# Side-chain changes in an antibody Fv against a Kordia DUF4359 protein

The target is a DUF4359 domain-containing protein from Kordia.

Target sequence: MRLILITIISLITFSVSAQSKDEIIKELESVLKKHCISTQLKNAEIYYNTEEKIFDFGTRYNLRTTKLTYEFAGTAQEPIHMLQFVRDEKPNSSTSFFFDTKKSVYRVLDLIYLLKKLE

Starting Fv, with the heavy (H:) and light (L:) chains each numbered sequentially: VH: EVQLVESGGGLVKPGGSLRLSCAASGFTVSKHEMHWVRQAPGKGLEWVSSIDPEHGNTYYADSVKGRFTISRDNSGNSLFLQMNSLRVEDTAVYYCARQEMKITDYGPEDVLDNWGQGTLVTVSS VL: QSVLTQTPSASGTPGQRVTISCSGSRSNIGDNNVYWFQQFPGAAPQLLIYRNDQRPSGVPARFSGSKSDTSASLAISGLRSEDEAHYYCAAWDDSLDGWVFGGGTKVTVL

Predicted complex (target, then binder):
Amino acid sequence: MRLILITIISLITFSVSAQSKDEIIKELESVLKKHCISTQLKNAEIYYNTEEKIFDFGTRYNLRTTKLTYEFAGTAQEPIHMLQFVRDEKPNSSTSFFFDTKKSVYRVLDLIYLLKKLE
Amino acid sequence: EVQLVESGGGLVKPGGSLRLSCAASGFTVSKHEMHWVRQAPGKGLEWVSSIDPEHGNTYYADSVKGRFTISRDNSGNSLFLQMNSLRVEDTAVYYCARQEMKITDYGPEDVLDNWGQGTLVTVSS
Amino acid sequence: QSVLTQTPSASGTPGQRVTISCSGSRSNIGDNNVYWFQQFPGAAPQLLIYRNDQRPSGVPARFSGSKSDTSASLAISGLRSEDEAHYYCAAWDDSLDGWVFGGGTKVTVL
């Protein structure tokens, strides 16, 4: 119990120090590898175009025109946390990431926010 | 469109029990963190209890631990608070509230965005 | 008795600016985001400010929030008679594993 809390606190402090594009992307890939349940997306290589705000994990999303949504998609016995990328003008054109914890979804969203703030 | 309606409040003597219900519509209770928050007459808000969707873990304020039990019934889309060993200090309006993750261009945030109208519990001799 | 300490009342005339303070500790306001709720008499609380300074859709821009260290503020600029209500701050508390609230501030429009 206490060891899990210490680990969570350490992850939060490390996230505050991640400032460059390459450091943010490396942490995003690490969170996917550790917490993403989807086999195809778990090992995605992430690229980000700062000027155009294009987030690319094998499928390209313009973050200016993409809605991110969260839903708990599992059960108490099999928790599944869904993060969905939905194109504003093509809502049927979406990608769903599935995570084992809500905190990992929260962390991915924070890192995407940090990418969007880059100039 | 999201609605929460509490019921089951009333007058009870110290040491007694009550069961509060919260009927939800416009969303699925089991997919959200759900809360009970109370407000004593003329006083501020006090968080009482929560239940999360992940493992169904329950959390309680120290003032109610061992006496109150939060639960949910997915078939009825409802939240409950079983209150035992009631004390005069438990007199309050009891609200149920939904926790929602808001995702915006500045990041994610958990909020208590929808509340019911409350049900009054009076504990008196 | 409330974990967060608020000034119990504030007042102003229409058009004035009113500021409400909320004081906590590192385990709540210090390390966690602050929320503000508006409560009219006989009604449930309604979310007014989240993530320290963010307004939900439909909340007028005259409501603003801020946070510094272990304290938070809600300001109401251009005070209107319909702003007469109780205002509560709230935060998650890491040591209690739960939400904590202020005792509330009654805002009176003179």
């Amino acid at each position: 119990m206490r060891l899990i809390l210490i680990t969570i606190i350490s992850l939060i402090t490390f996230s505050v120090s991640a400032q460059s594009k390459d450091e943010i992307i490396k942490e995003l890939e690490s969170v996917l590898k550790k917490h993403c349940i989807s086999t195809q997306l778990k090992n995605a290589e992430i690229y980000y175009n700062t000027e155009e705000k294009i987030f690319d994990f094998g499928t390209r999303y313009n973050l200016r025109t993409t809605k991110l949504t969260y839903e708990f998609a599992g059960t108490a016995q099999e928790p599944i946390h869904m993060l969905q990328f939905v194109r504003d003008e093509k809502p049927n054109s979406s990608t769903s990431f599935f995570f084992d914890t809500k905190k990992s979804v929260y962390r991915v969203l924070d890192l995407i926010y940090l990418l969007k703030k880059l100039e | 469109e999201v609605q929460l309606v509490e019921s089951g409040g009333g007058l009870v003597k110290p040491g007694g029990s009550l069961r509060l219900s919260c009927a939800a519509s416009g969303f699925t209770v089991s997919k959200h963190e759900m809360h009970w928050v109370r407000q004593a007459p003329g006083k501020g808000l006090e968080w009482v209890s929560s239940i999360d969707p992940e493992h169904g873990n329950t959390y309680y304020a120290d003032s109610v631990k061992g006496r109150f039990t939060i639960s949910r019934d997915n078939s009825g889309n409802s939240l409950f608070l079983q209150m035992n060993s009631l004390r005069v200090e438990d007199t309050a309006v009891y609200y149920c509230a939904r926790q929602e993750m808001k995702i915006t261009d500045y990041g994610p945030e958990d909020v208590l965005d929808n509340w019911g109208q409350g049900t009054l519990v009076t504990v008196s001799s | 008795q409330s974990v967060l300490t608020q000034t119990p009342s504030a007042s102003g005339t229409p058009g004035q600016r009113v500021t409400i303070s909320c004081s906590g500790s590192r385990s709540n306001i210090g390390d966690n985001n602050v929320y503000w709720f508006q409560q009219f008499p006989g009604a449930a609380p309604q979310l007014l400010i989240y993530r320290n300074d963010q307004r939900p859709s439909g909340v007028p821009a005259r409501f603003s929030g801020s946070k510094s260290d272990t304290s938070a503020s809600l300001a109401i600029s251009g005070l209107r008679s319909e702003d007469e209500a109780h205002y509560y701050c709230a935060a998650w508390d890491d040591s209690l594993d739960g939400w904590v609230f202020g005792g509330g501030t009654k805002v009176t429009v003179l």

Nothing here is measured by experiment; all structures and effects on binding are computed predictions.

Mutant 1. In the H:P108L variant, predicted recognition of the target is poorer than in the baseline, the best design so far, which here is the starting Fv. Leucine replaces a rigid proline in CDR-H3, adding hydrophobic bulk and backbone freedom. Neither version can be placed reliably on the target, so no contact explains the decline. The change is dropped.

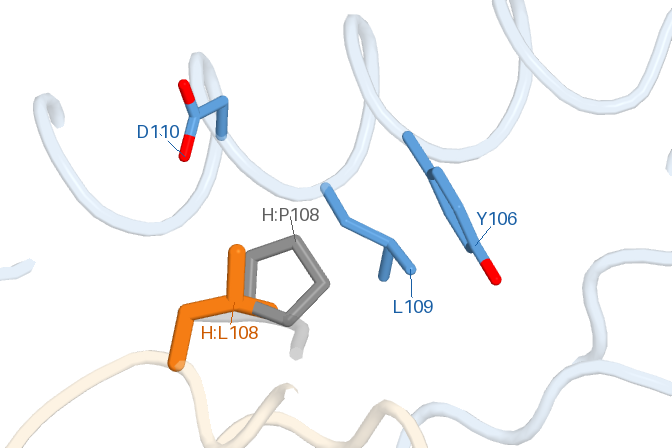
H:P108L is shown with the old side chain in gray, the new one in orange, and target Y106, L109 and D110 in blue. Dashes in these pictures mark polar contacts in a single prediction; the description keeps to bonds found in a majority of the models.

Mutant 2. Variant H:Y106V+H:G107M+H:E109W+H:D110E is predicted to lower affinity relative to the baseline. CDR-H3 trades a ring for a small branched side chain, loses a flexible glycine, swaps one acid for tryptophan and lengthens another. The binding mode is uncertain before and after, and no single change can be blamed. The starting Fv remains the baseline.

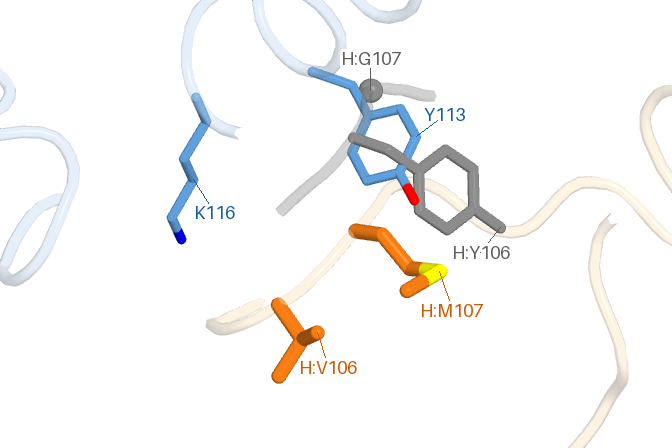
H:Y106V and H:G107M appear with target Y113 and K116, the old binder laid onto the new pose.

Mutant 3. The combination H:E54Q+H:M101W+H:D105E+H:Y106I is computationally classed as affinity-reducing. It neutralizes an acid in CDR-H2, while CDR-H3 gains a large ring at H:101, a longer acid at H:105 and an aliphatic side chain at H:106. Again no dependable complex emerges to explain the result, and the baseline stays.

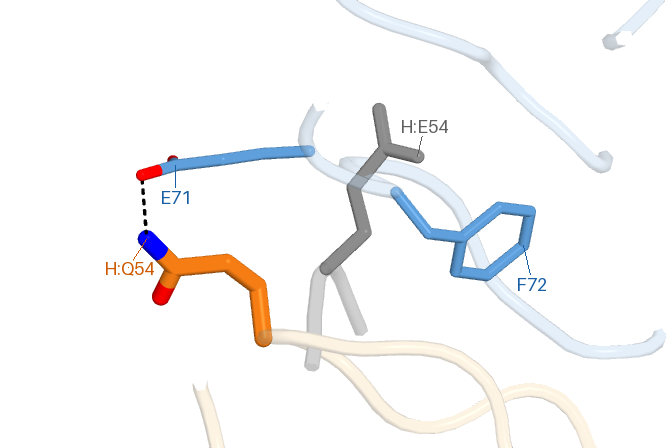
H:E54Q appears with target E71 and F72, the old binder laid onto the new pose.

Mutant 4. With H:H32N+H:P53E+H:H55L+H:Y106V, modelled binding deteriorates relative to the baseline. The changes span all three heavy-chain CDRs, removing two histidines, a proline and a tyrosine while adding a negative charge. The Fv still has no settled position on the target, so the cause is unclear. None is kept.

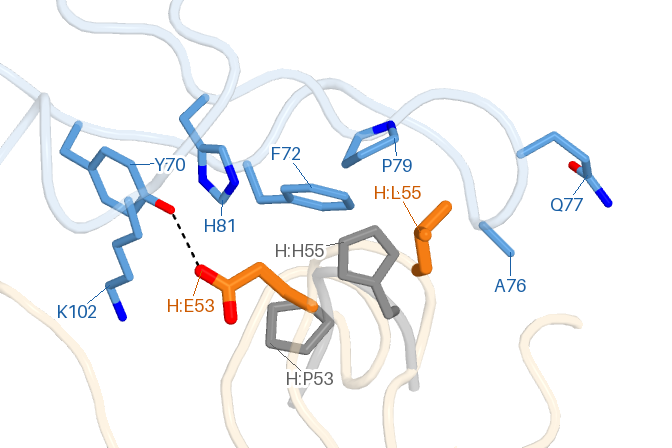
H:P53E and H:H55L are shown with target residues including F72, A76, P79 and H81.

Mutant 5. Next to the baseline, the H:E54W+H:H55F+H:Y106W variant is expected to bind the target worse. Large aromatic rings can bury much surface, but they need a matching place to sit. Introducing them in CDR-H2 and CDR-H3 leaves the binding mode unresolved, and the starting Fv is retained.

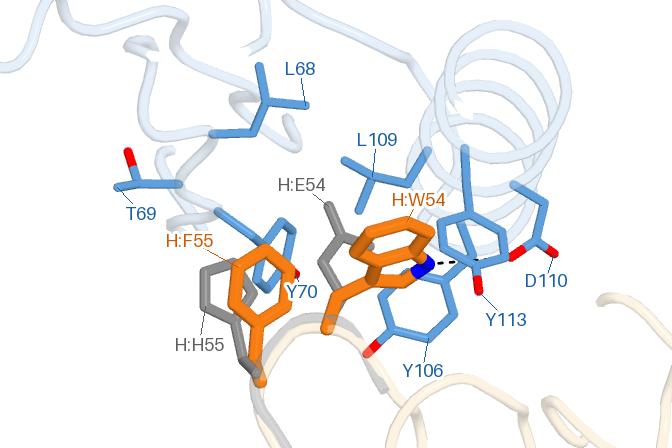
H:E54W and H:H55F appear with target residues including Y70, Y106, L109 and Y113, the old binder laid onto the new pose.

Mutant 6. Predicted affinity after H:E54D stands far above that of the baseline. This CDR-H2 change keeps the negative charge and shortens the side chain by one methylene. Where glutamate gave no trustworthy complex, a defined one now appears, with H:D54 hydrogen-bonding to H81 in a target strand. The shorter acid probably presents its carboxylate at a distance that lets the surrounding loop settle. Made alone, the change earns the credit, and this mutant becomes the baseline.

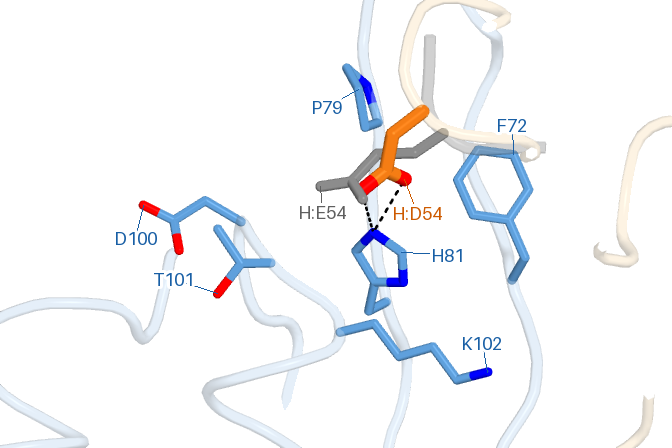
H:E54D is shown with target residues including F72, P79, H81 and K102.

Mutant 7. In the H:E100K+H:T104D+H:D105E+L:P56I variant, computed recognition of the target improves over the baseline. In CDR-H3, H:T104 had no lasting contact, whereas H:D104 hydrogen-bonds through its backbone to Y113 on a target helix. The salt bridge from H:D105 to target K116 disappears, and H:E105 only grazes target Y113. Neither H:100 in the same loop nor L:56 in CDR-L2 steadily engages the target, before or after. Nearby, H:I103 exchanges packing on target Y70 for target Y113, and H:P108 loses contact with target D110. Regrouping around target Y113 may outweigh these losses, although no change is tested separately. All four are carried forward.

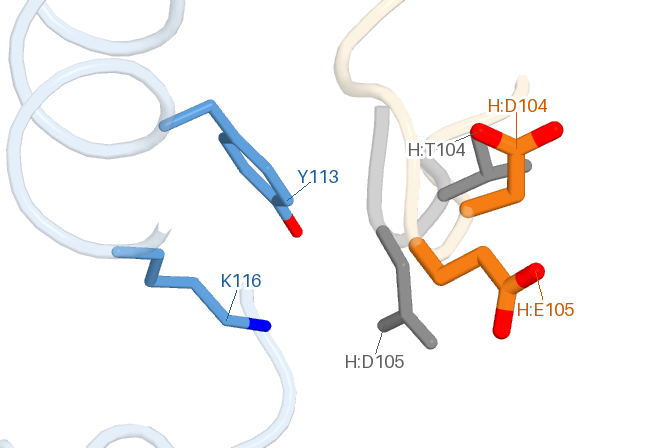
H:D105E and H:T104D are shown with target Y113 and K116.

Mutant 8. Variant H:P53E+H:H55W+H:E105M+L:N33W is predicted to lower affinity sharply. In the baseline, H:P53 rests against target F72, while H:H55 hydrogen-bonds to the backbone of target A76 and lies against target P79. H:E105 and the CDR-L1 residue L:N33 merely brush target Y113 and R2, respectively. The mutant loses any reliable placement. A charge beside the phenylalanine and a bulkier ring against the target loop are plausible causes, though neither is isolated. The baseline stays.

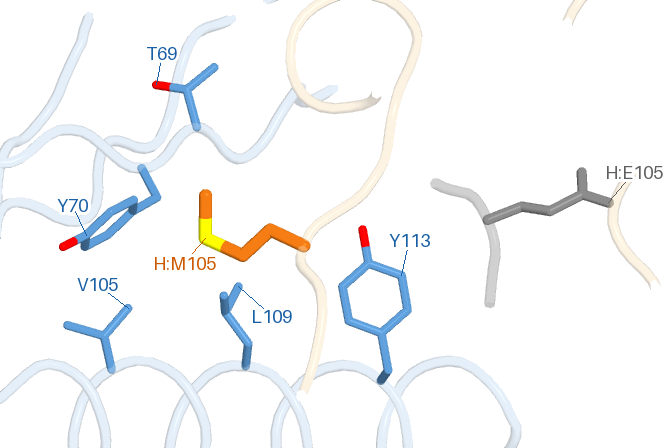
H:E105M appears with target residues including Y70, L109 and Y113, the variant laid onto the earlier design's pose.

Mutant 9. The combination H:H32Y+H:D52E+H:G56D is computationally classed as affinity-enhancing. H:32 in CDR-H1 and H:52 in CDR-H2 make no persistent target contact in either form, and H:D56 only skims target A76, as the glycine did. The Fv shifts on the target, but the direct contacts do not explain the gain. An indirect effect on loop shape is possible. All three changes enter the baseline.

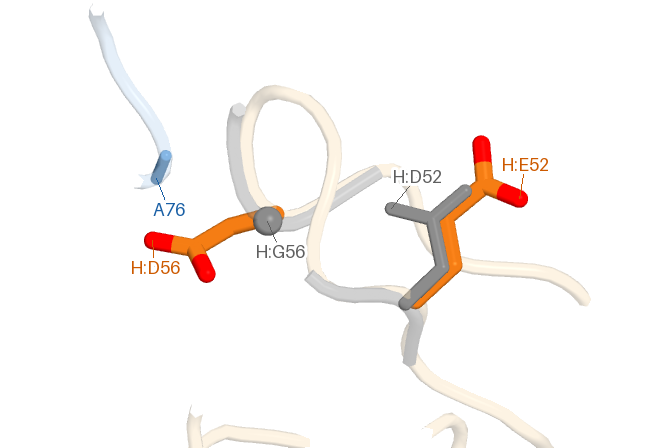
H:G56D and H:D52E are shown with target A76.

Mutant 10. With H:D54E+H:H55G+H:M101F+H:Y106D, modelled binding deteriorates severely relative to the baseline. Beforehand, H:D54 hydrogen-bonds to target H81 and joins H:H55 against target P79, while H:H55 also holds the backbone of target A76. H:M101 nestles among target Y70, K102 and Y106, and the binder's own H:Y106 lightly touches target Y113. Afterwards, no dependable complex forms. Restoring glutamate at H:54 is a natural suspect given mutant 6, but removing the histidine side chain or replacing pliable methionine with a rigid ring may also contribute. The set is discarded.

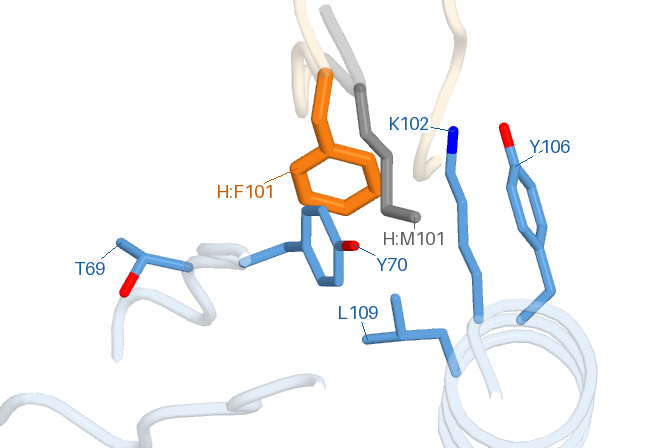
H:M101F appears with target residues including Y70, K102 and Y106, the variant laid onto the earlier design's pose.

Mutant 11. Next to the baseline, the H:P53Y variant is expected to bind the target far worse. Like the proline, the tyrosine lies against target F72, and it adds packing on target H81 and a hydrogen bond to target Y70. However, the Fv moves, and H:H55 loses a hydrogen bond to the backbone of target A76. The large ring probably pushes CDR-H2 out of its seat, so new contacts need to be weighed against what they displace. Proline is retained.

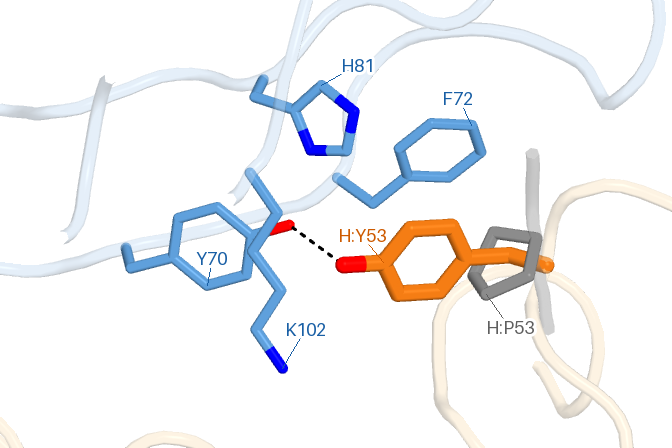
H:P53Y is shown with target Y70, F72, H81 and K102.

Mutant 12. Predicted affinity after H:P53T stands roughly level with that of the baseline. Threonine sits against target F72 as proline does. Together with the tyrosine result, this suggests that compact size matters more here than the proline ring itself. With no clear gain, the baseline keeps H:P53.

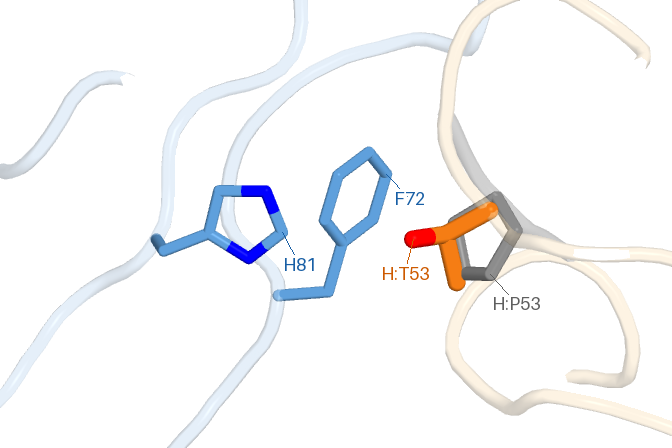
H:P53T is shown with target F72 and H81.

Mutant 13. In the H:H55L+H:M101I+H:P108F+H:D110V variant, computed recognition of the target is far poorer than in the baseline. All four original residues engage the target. Besides the contacts of H:H55 and H:M101 described above, H:P108 fits against target Y106 and L109. H:D110 forms a salt bridge with target K102, and both hydrogen-bonds to and lies against target Y106. Valine cannot supply that charge, leucine cannot make histidine's side-chain hydrogen bond, and the other two changes reshape the packing surface. Any of these could explain why the mutant has no well-defined binding mode. None is kept.

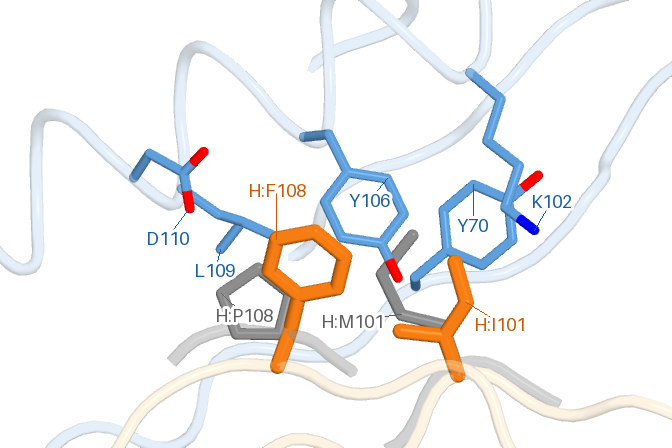
H:P108F and H:M101I appear with target residues including Y70, K102, Y106 and L109, the variant laid onto the earlier design's pose.

Mutant 14. Variant H:S30T+H:G107Y+H:P108D is predicted to lower affinity greatly. In the baseline, H:S30 in CDR-H1 just reaches target F72, and H:G107 in CDR-H3 just reaches target Y113. The mutant cannot be positioned with confidence. Aspartate at H:108 would bring a charge to target Y106 and L109, where proline offered a nonpolar surface, and tyrosine may obstruct a loop shape that glycine allows. These effects cannot be separated, and the baseline stays.

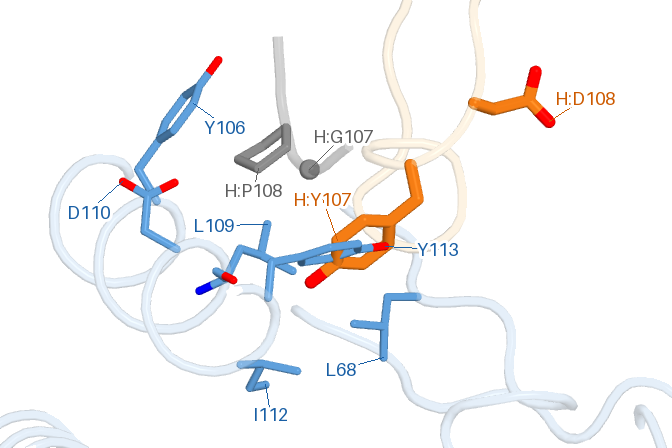
H:G107Y and H:P108D appear with target residues including Y106, L109, D110 and Y113, the variant laid onto the earlier design's pose.

The best design overall is mutant 9, which carries H:H32Y+H:D52E+H:E54D+H:G56D+H:E100K+H:T104D+H:D105E+L:P56I. It has a confidently modelled interface and is predicted to bind far better than the starting Fv.

Final sequence: VH: EVQLVESGGGLVKPGGSLRLSCAASGFTVSKYEMHWVRQAPGKGLEWVSSIEPDHDNTYYADSVKGRFTISRDNSGNSLFLQMNSLRVEDTAVYYCARQKMKIDEYGPEDVLDNWGQGTLVTVSS VL: QSVLTQTPSASGTPGQRVTISCSGSRSNIGDNNVYWFQQFPGAAPQLLIYRNDQRISGVPARFSGSKSDTSASLAISGLRSEDEAHYYCAAWDDSLDGWVFGGGTKVTVL

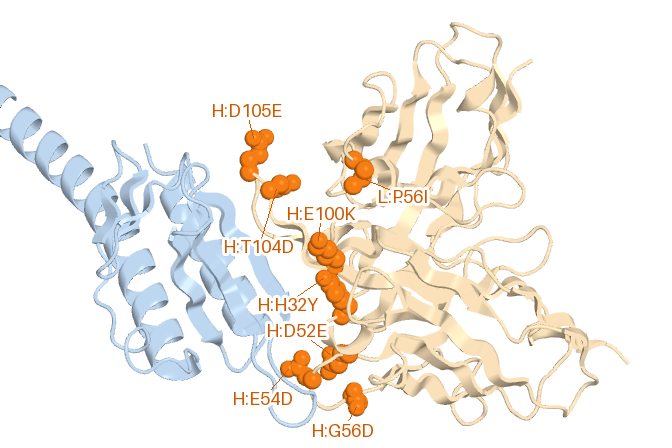
The whole final complex is shown with the target in pale blue, the binder in pale orange and the side chains that differ from the start as orange spheres.

Against this target, the predictions favor an interface carried by the heavy chain over two patches. On the target's strands and adjoining loop, the clearest preference is for a short acid at H:54, with aspartate hydrogen-bonding to target H81. Beside it, they favor a compact residue at H:53, proline or threonine, against target F72. Histidine at H:55 holds target A76 and P79, and lysine at H:31 pairs with target E71 while resting on target F72.

On the helical patch, the favored design places nonpolar CDR-H3 side chains against a tyrosine-rich surface. H:M101 meets target Y70, K102 and Y106; H:I103 meets target L68, T69, L109 and Y113; and H:P108 meets target Y106 and L109. The acid H:D110 anchors the loop to target K102 and Y106, and the backbone at H:104 bonds to target Y113.

The predictions argue most directly against glutamate at H:54 and a bulky tyrosine at H:53. They also discourage adding charge at H:53 or replacing H:H55, H:M101, H:P108 or H:D110, with the caution that, in a well-defined complex, these changes are only tried alongside others.